Designing a Minibinder for a Bacterial Transcriptional Antiterminator

The surface that the binder covered on its target, a bacterial transcriptional antiterminator, consisted mainly of a helix and the strands beside it. The helix displayed acidic and hydrophobic side chains along with a histidine, while the strands offered further charges and exposed backbone groups. The binder was a helical protein of 92 residues.

Target sequence: MNTYQPLNCDLYDYLEIACMHGYRLQVELVDGPGFVARALDTHTAASKEEFLVLQTDEGRQDVRLDRLLAITPLDPGASFGRVELAGRVCSI

Starting binder sequence: SPEARRLIREFMEKIQEVIDSTEDENLRQALEEASNRLEQILERVKDRREFARKIKAVVRSVLEELGEAGVDLEIINEMERIRRRINWELSN

Structure prediction before any mutation:
Amino acid sequence: MNTYQPLNCDLYDYLEIACMHGYRLQVELVDGPGFVARALDTHTAASKEEFLVLQTDEGRQDVRLDRLLAITPLDPGASFGRVELAGRVCSI
Amino acid sequence: SPEARRLIREFMEKIQEVIDSTEDENLRQALEEASNRLEQILERVKDRREFARKIKAVVRSVLEELGEAGVDLEIINEMERIRRRINWELSN
């Protein structure tokens, strides 16, 4: 069970809200340096792995959701603050 | 599901009614973004689980924003009924 684990179901809502409004996010990773990017979409691959599709200055990046430590919207008036995502699985 | 899609479009019609009548510019912008997101989901998302997750997130977010903005309860209640029907169709 060291492979992809789905996020908690409530946590998907934060990702979808970010994509809906096109928020710029401070992205924190469990396994690398953080960065800033604009949320574009979420995507479920044929493998059933789920990704956050981001726009950076260097181009589009897909980040598998289990690599996300936290996201923080930077836009004024964003409906939520820093949300920690790290390693959580979707509870039924 | 053709019924879910019909109900989602009905929900979008209600969103448009609020967009057309509100004096709250922040609410109008949020609702326009939500309506655009629903259209994108209807047009682009093929995976049934992804579709359901995305629709449920956007519709719930809209109702939270309407409540926070103090929109007329009759409108909110009508839209809540549509949301519950959408959620039923997406789960069945």
């Amino acid at each position: 069970m060291n492979t992809y684990q789905p996020l908690n179901c409530d946590l998907y809502d934060y990702l979808e809200i970010a994509c809906m409004h096109g928020y710029r996010l401070q992205v924190e990773l469990v396994d690398g340096p953080g960065f800033v990017a604009r949320a574009l979409d979420t995507h479920t691959a044929a493998s059933k792995e789920e990704f956050l599709v981001l726009q950076t200055d260097e181009g589009r990046q897909d980040v598998r959701l289990d690599r996300l430590l936290a996201i923080t919207p930077l836009d004024p008036g964003a409906s939520f603050g820093r949300v920690e995502l790290a390693g959580r699985v979707c509870s039924i | 599901s053709p019924e879910a899609r019909r109900l989602i479009r009905e929900f979008m019609e209600k969103i448009q009614e609020v967009i057309d009548s509100t004096e709250d510019e922040n609410l109008r912008q949020a609702l326009e973004e939500a309506s655009n997101r629903l259209e994108q989901i209807l047009e682009r998302v093929k995976d049934r689980r992804e579709f359901a997750r995305k629709i449920k997130a956007v519709v719930r977010s809209v109702l939270e924003e309407l409540g926070e903005a103090g929109v007329d309860l009759e409108i909110i209640n009508e839209m809540e009924r549509i949301r519950r029907r959408i959620n039923w169709e997406l789960s069945n």

The binder met this surface chiefly through its second and third helices. A script chose the edits, and each mutant was made from and compared with the parent sequence, meaning the best design up to that point. Every structure and effect on binding described here was computed rather than measured. Residues belong to the binder unless identified as the target's.

The first mutant carried K54R in helix 3, where Lys54 lay against target Glu16 and Thr42, formed a salt bridge with target Asp41 and hydrogen-bonded to the backbone of target Thr42. The predicted outcome, relative to the parent sequence, was a loss. Arginine kept the polar contacts and added others to target Glu16 and Thr42, though it no longer packed against the threonine. These contacts did not readily explain the loss, and the lysine stayed.

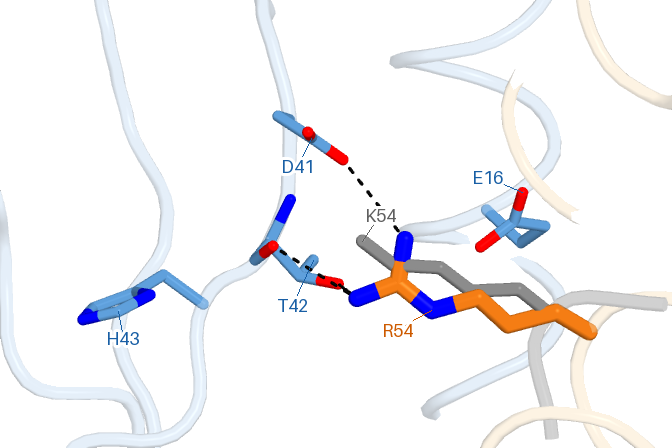
K54R beside target Glu16, Asp41, Thr42 and His43, with the old side chain in gray, the new one in orange and target residues in blue. The close-ups each come from a single predicted structure, whose polar contacts are dashed; only those that persist from model to model count as bonds in the text.

The next mutant combined R53W and E65S in helix 3. Arg53 had touched target Tyr12, hydrogen-bonded to target Thr42 and paired with target Glu50, while Glu65 had hydrogen-bonded to target His21. Owing to these edits, the modelled complex weakened. Tryptophan lay against target Tyr12, Glu16 and Thr42, but the polar contacts of both positions disappeared. The added packing probably failed to repay their loss, and neither edit was kept.

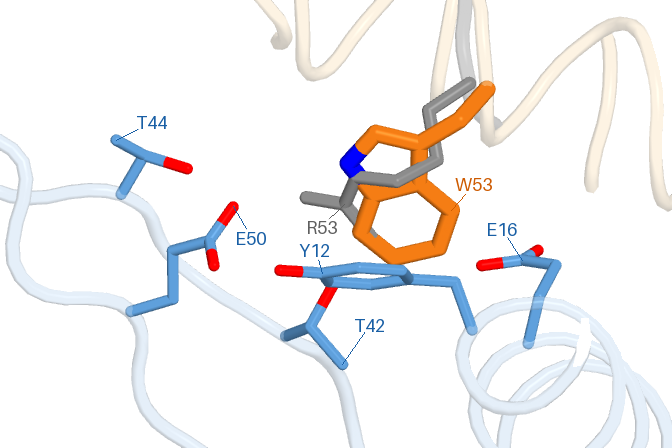
R53W with target Tyr12, Glu16, Thr42, Thr44 and Glu50.

R37Y replaced a helix 2 arginine that formed salt bridges with target Glu16 and Asp41 and rested on target Met20. In this mutant, predicted recognition of the target was better. Tyr37 hydrogen-bonded to target Glu16 and packed against target Cys19 and Met20, while Lys54 gained a salt bridge to the same glutamate. Tyrosine probably suited this boundary by offering a ring to the sulfur-containing side chains and a hydroxyl to the acid. The mutant became the parent sequence.

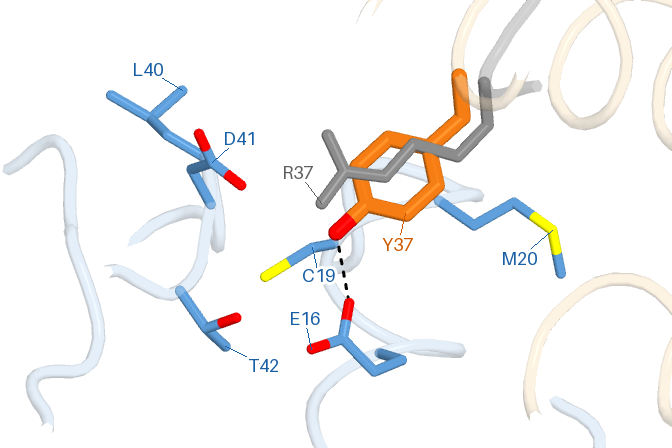
R37Y among target Glu16, Cys19, Met20, Leu40, Asp41 and Thr42.

R49M and E65V altered helix 3, where Arg49 now paired with target Glu50 and Glu65 bonded to target His21. For binding, the pair was predicted to be strongly detrimental, and it was discarded. Neither hydrophobic replacement found a lasting partner. The lost polar contacts may have mattered, although their shares could not be separated.

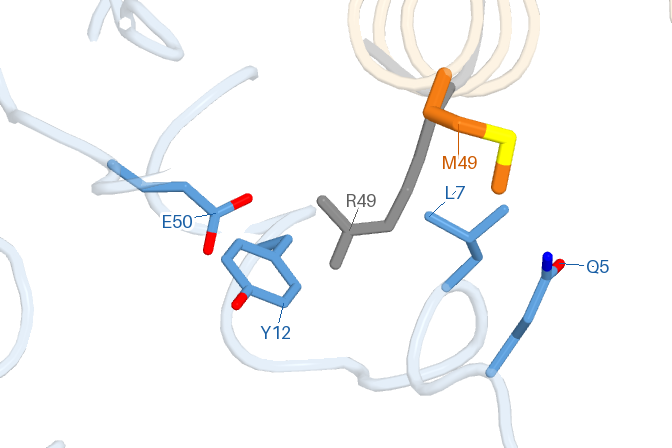
R49M with target Gln5, Leu7, Tyr12 and Glu50.

Q40R in helix 2 and R84M in helix 4 changed residues that had no consistent contact with the target. Versus the parent sequence, this mutant was predicted to be the stronger binder, and both edits were carried forward. Arg40 bonded to the backbone of target Leu40 and formed a salt bridge with target Asp41, which also gained a hydrogen bond from Tyr37. Since Met84 remained unengaged, Arg40 was the likelier contributor, though it was not tested alone.

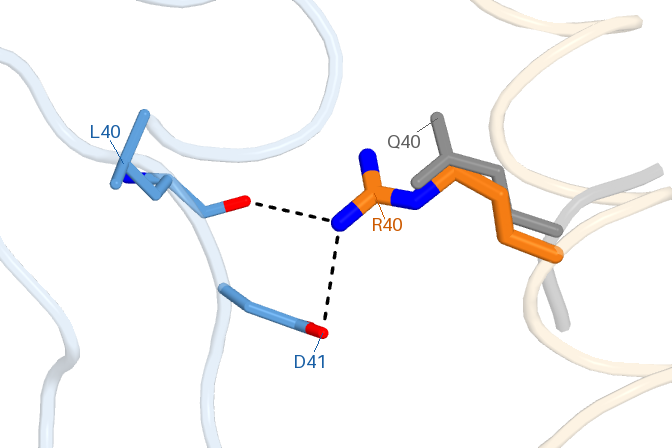
Q40R beside target Leu40 and Asp41.

Y37M and E50N replaced the tyrosine that touched target Glu16, Cys19, Met20 and Asp41, and a helix 3 glutamate bonded to the side chain and backbone of target Thr44. The computed verdict was much poorer binding, so neither was retained. Met37 kept only the contact with target Met20, Asn50 bonded to target Thr42 instead, and the binder shifted. The lost hydrogen bonds had plausibly helped to hold it in register.

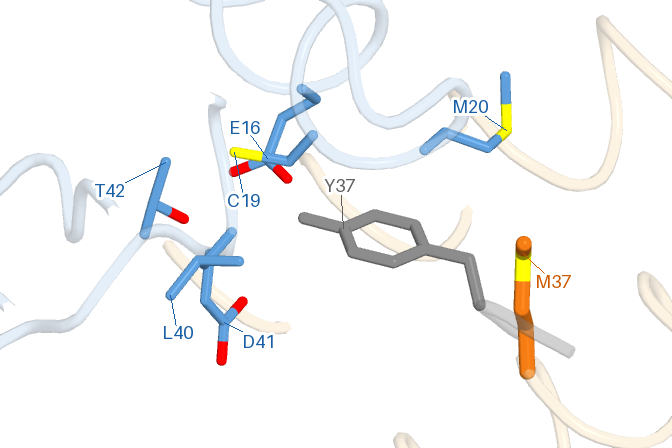
Y37M among target Glu16, Cys19, Met20 and Asp41.

Y37R alone returned the starting residue to the tyrosine's place between target Glu16, Cys19, Met20 and Asp41. Compared with the parent sequence, the predicted outcome was a large loss. Arginine recovered its salt bridges but missed target Cys19, while Ala34 left target Met20 and Arg40 lost its hold on the strand. The neighboring arginines may have competed for target Asp41. Tyrosine therefore stayed.

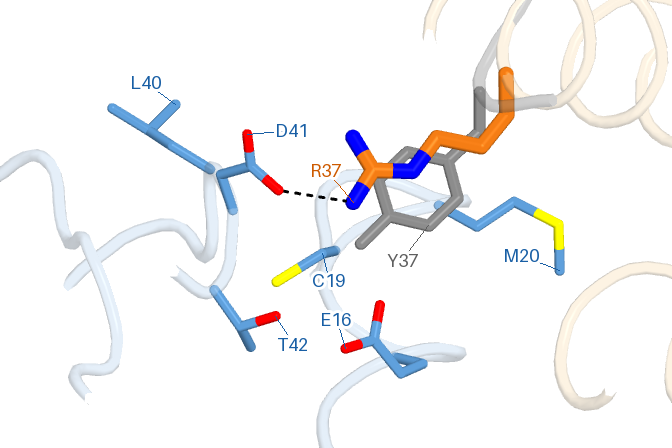
Y37R among target Glu16, Cys19, Met20, Leu40 and Asp41.

Another mutant joined E33S, R60L and E65K. Glu33 in helix 2 and Glu65 had both hydrogen-bonded to target His21, and Arg60 in helix 3 had paired with target Asp13. With these edits, the modelled complex weakened greatly, and the mutant was dropped. Ser33 only grazed target Met20 and His21, and the other replacements made no lasting contact. Removing polar links at both ends of the target helix was a likely cause.

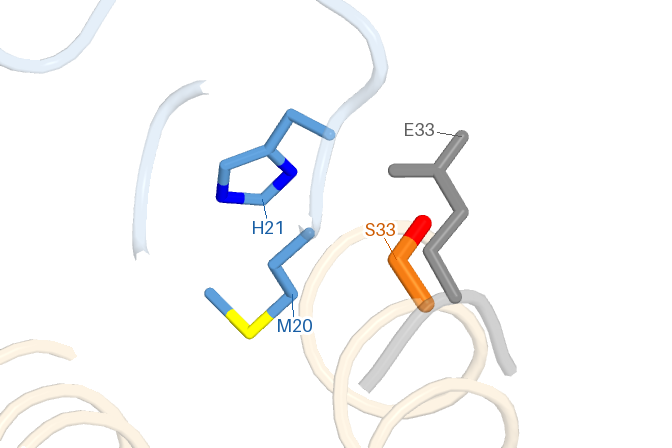
E33S beside target Met20 and His21.

D47G, E50R and S61A changed a loop aspartate paired with target Lys48, the glutamate bonded to target Thr44, and a helix 3 serine resting on target Ile17. Predicted recognition of the target was essentially intact. Gly47 lost the salt bridge, Arg50 bonded to the backbone of target Thr42 as Lys54 let go of it, and Ala61 preserved the packing. The lost contacts were apparently dispensable or compensated, and the parent sequence stood.

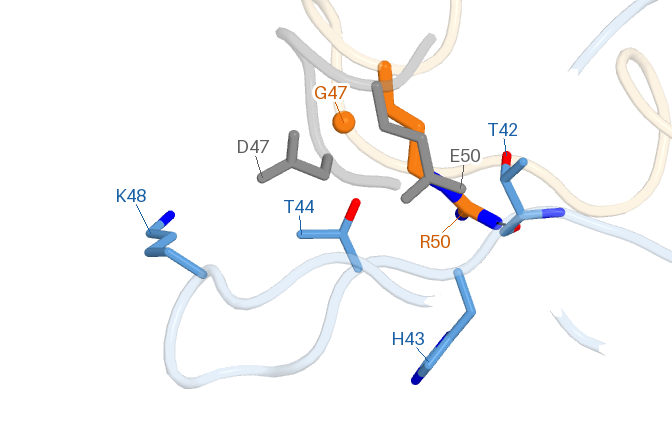
E50R and D47G with target Thr42, His43, Thr44 and Lys48.

E23T altered a loop residue with no regular partner on the target. For binding, the edit was computed to be neutral, and it was not adopted. Threonine found no partner either, which probably explained the indifference.

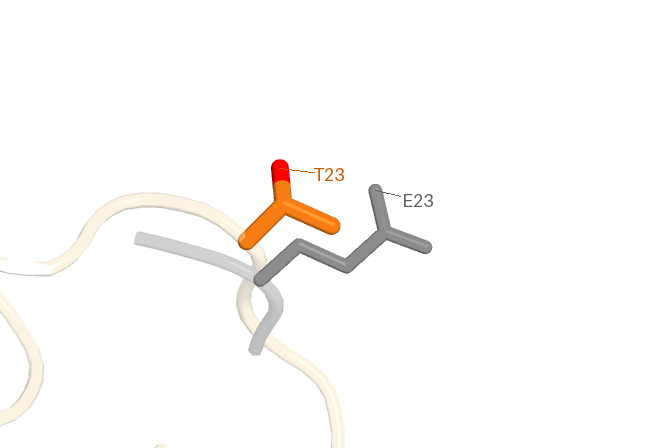
E23T, with no target residue near enough to be drawn.

A30S, E33K and K54L came together. Ala30 had brushed target His21, Glu33 had bonded to it, and Lys54 had linked target Glu16, Asp41 and Thr42. Against the parent sequence, this mutant was expected to be a far weaker binder, and it was rejected. It could not be placed reliably on the target, so its contacts were unknown. Leucine's inability to replace the lysine's charge and hydrogen bonds was one plausible cause.

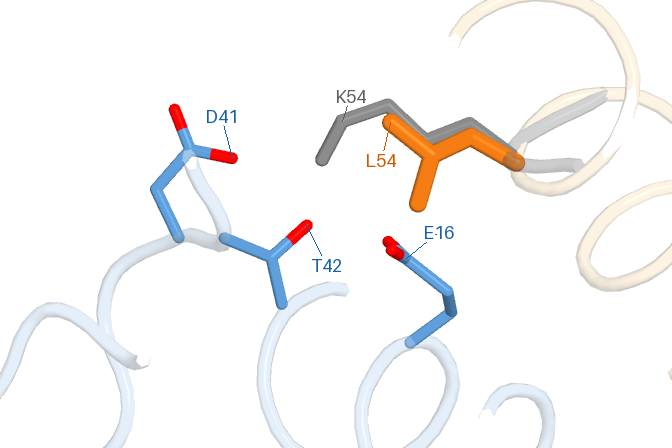
K54L, overlaid on the parent's pose, with target Glu16, Asp41 and Thr42.

E33H and R49M replaced Glu33, bonded to target His21, and Arg49, which had no stable contact in this parent. The predicted result was poorer binding, and both were set aside. His33 packed against target His21 and bonded to its backbone, while binder Glu50 lost a hydrogen bond to target Thr44. These small changes offered no clear explanation.

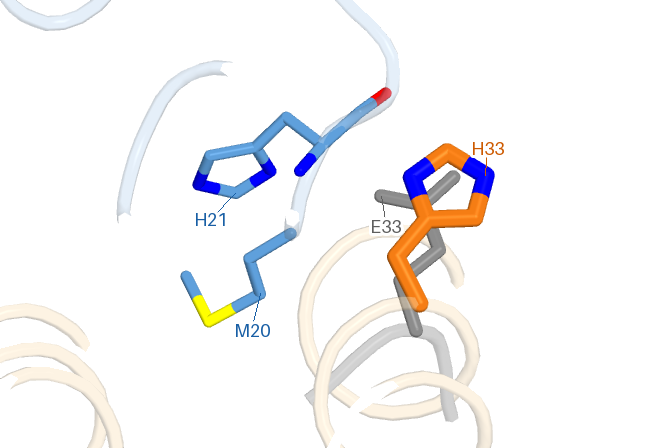
E33H beside target Met20 and His21.

D47L, K54E and E65Y changed the aspartate paired with target Lys48, the lysine between target Glu16 and Asp41, and a glutamate bonded to target His21. The computed outcome, set against the parent sequence, was a large loss, and none was kept. No dependable bound arrangement emerged. Placing Glu54 between acidic side chains would be expected to cause repulsion, although the other edits may have contributed.

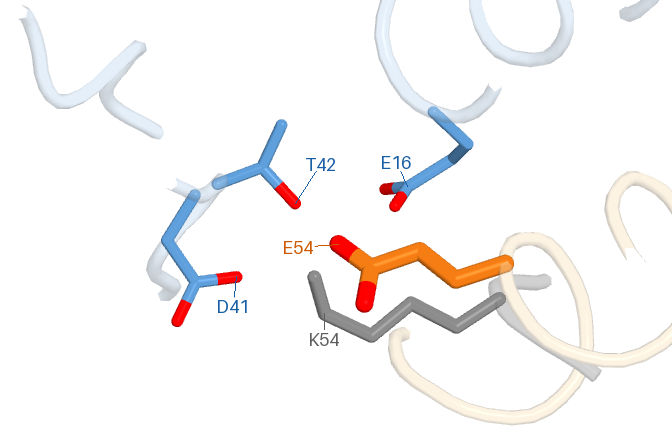
K54E, overlaid on the parent's pose, with target Glu16, Asp41 and Thr42.

Y37R was next paired with D47E, altering the tyrosine over target Cys19 and Met20 and the aspartate that met target Lys48. Owing to the pair, the modelled complex weakened sharply, and the parent sequence remained. Arg37 again paired with target Glu16 and Asp41 while Arg40 disengaged, and Glu47 did not preserve the loop's salt bridge. The behavior of Y37R alone suggested that it was enough to account for the loss.

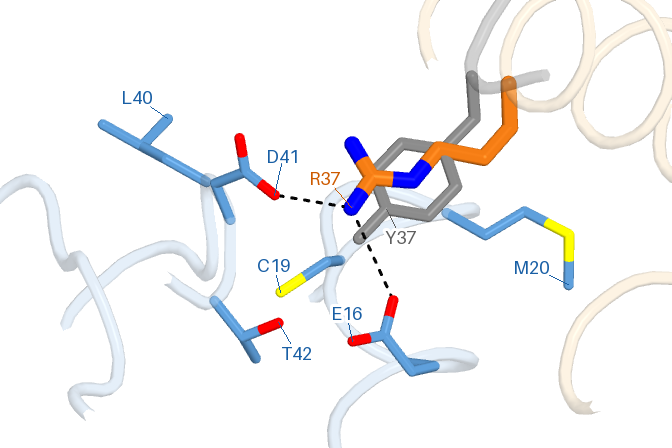
Y37R with target Glu16, Cys19, Met20, Leu40 and Asp41.

Y37R, D47S and S61W changed those same positions together with the serine against target Ile17. In this mutant, predicted recognition was poorer, and it was not carried forward. The binder shifted, with Arg37 on target Met20, Ser47 on target Thr44, and Trp61 across target Met20 and His21. This new packing may explain why the loss was milder than with Y37R alone.

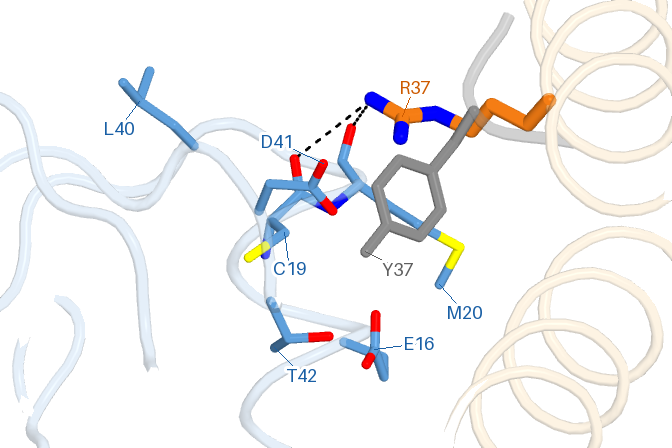
Y37R near target Glu16, Cys19, Met20, Asp41 and Thr42.

A30Y and R53H replaced the helix 2 alanine that skimmed target His21 and the arginine lying against target Tyr12. For binding, the combination was predicted to be highly detrimental, and it was dropped. Each new ring packed against its predecessor's neighbor, but Ala34 lost contact with target Met20, as did Glu65 with target His21. Crowding by Tyr30 or the loss of positive charge near an acidic surface could have been responsible.

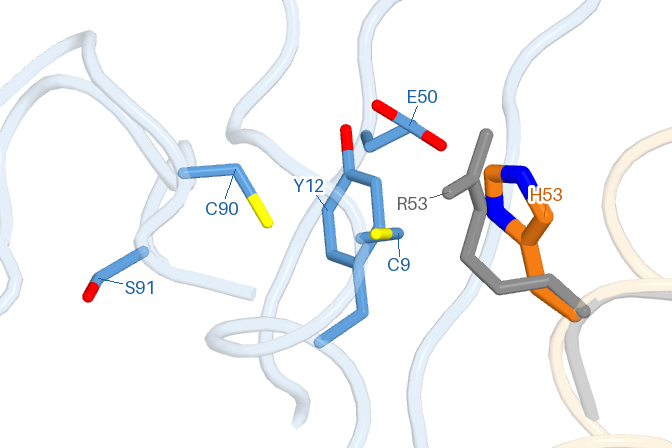
R53H with target Cys9, Tyr12, Glu50, Cys90 and Ser91.

R53G and A57Y changed the arginine on target Tyr12 and a helix 3 alanine set against target Asp13 and Glu16. Versus the parent sequence, the mutant was predicted to bind far more weakly, and it was discarded. Its position on the target was too uncertain for contacts to be read. Tyrosine may have been too large for the alanine's space, and glycine may have loosened the helix.

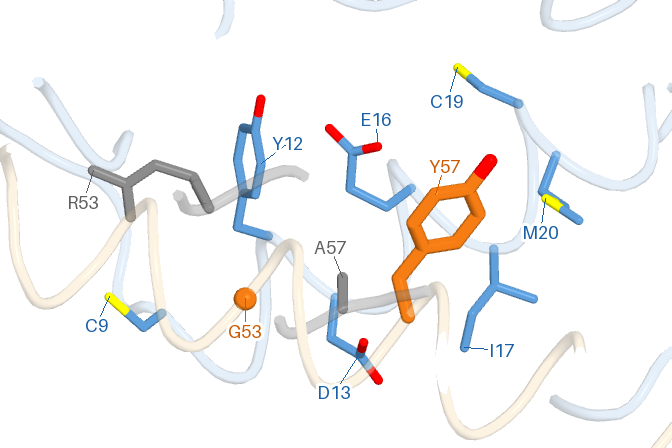
A57Y and R53G, overlaid on the parent's pose, with target Tyr12, Asp13, Glu16, Ile17 and Met20.

P2N, E33D and N87Q fell in helices 1, 2 and 4. Of the old residues, only Glu33 had engaged the target, through its bond to target His21. The computed verdict was improved binding, and all three edits entered the parent sequence. Asp33 kept that bond and packed against target Met20 and His21, and Asp47 settled against target Thr44, although Ala34 and Glu65 lost their contacts. The shorter acid perhaps fitted more closely, but no mutant isolated its effect.

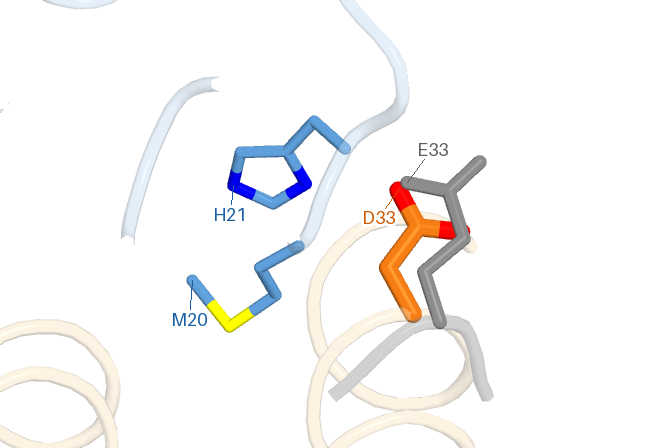
E33D beside target Met20 and His21.

D20N, Y37R and R40Q altered an unengaged helix 1 aspartate, the tyrosine spanning target Glu16, Cys19, Met20 and Asp41, and the arginine holding target Leu40 and Asp41. The predicted outcome, relative to the parent sequence, was a large loss, and none was adopted. Arg37 regained its salt bridges, but Gln40 made no lasting contact and Lys54 lost its bridge to target Glu16. Dismantling the network around Tyr37 and Arg40 was the probable cause.

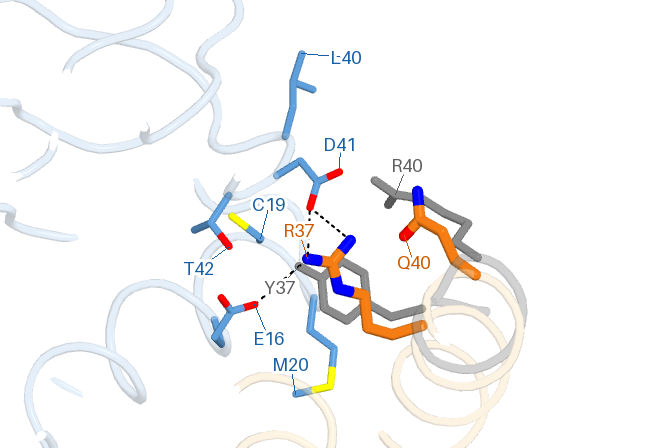
Y37R and R40Q with target Glu16, Cys19, Met20, Leu40, Asp41 and Thr42.

The best design thus carried P2N, E33D, R37Y, Q40R, R84M and N87Q. It was predicted to bind far better than the starting design, and its interface was modelled with confidence.

Final binder sequence: SNEARRLIREFMEKIQEVIDSTEDENLRQALEDASNYLERILERVKDRREFARKIKAVVRSVLEELGEAGVDLEIINEMERIRMRIQWELSN

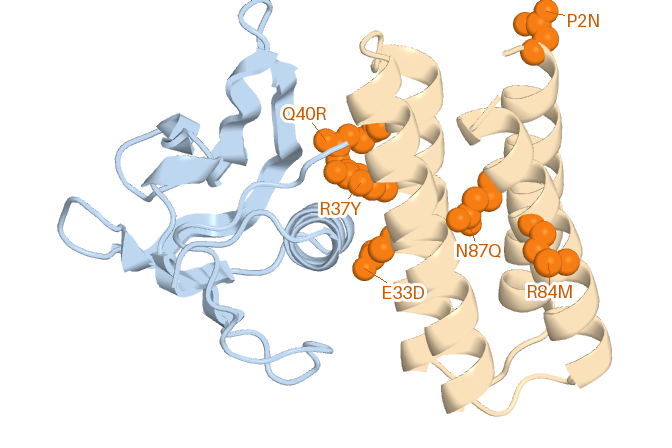
The whole final complex, with the target in pale blue, the binder in pale orange and side chains that differ from the start as orange spheres.

The predictions favored an interface centered on target Glu16, Met20 and Asp41. The clearest preference was for tyrosine at binder position 37, with its ring against target Cys19 and Met20 and its hydroxyl serving the acids. Positive charge was better placed nearby: lysine at 54, preferred even to arginine, bridged the acids and bonded to target Thr42, while arginine at 40 appeared to secure the strand at target Leu40 and Asp41.

Around this center, the evidence came from combined edits and was less certain. The favored design placed a short acid at 33 against target Met20 and His21, arginine at 53 and 60 toward the acids around target Tyr12, and a small residue at 57, with Val58 and Ser61 covering target Met20 and Ile17. Positions 47, 50 and 61 tolerated one joint replacement, and position 23 tolerated threonine. The predictions argued most directly against arginine at 37, despite its salt bridges, and more tentatively against hydrophobic or acidic residues at 54, bulky rings at 30 or 57, and the removal of several peripheral polar contacts at once.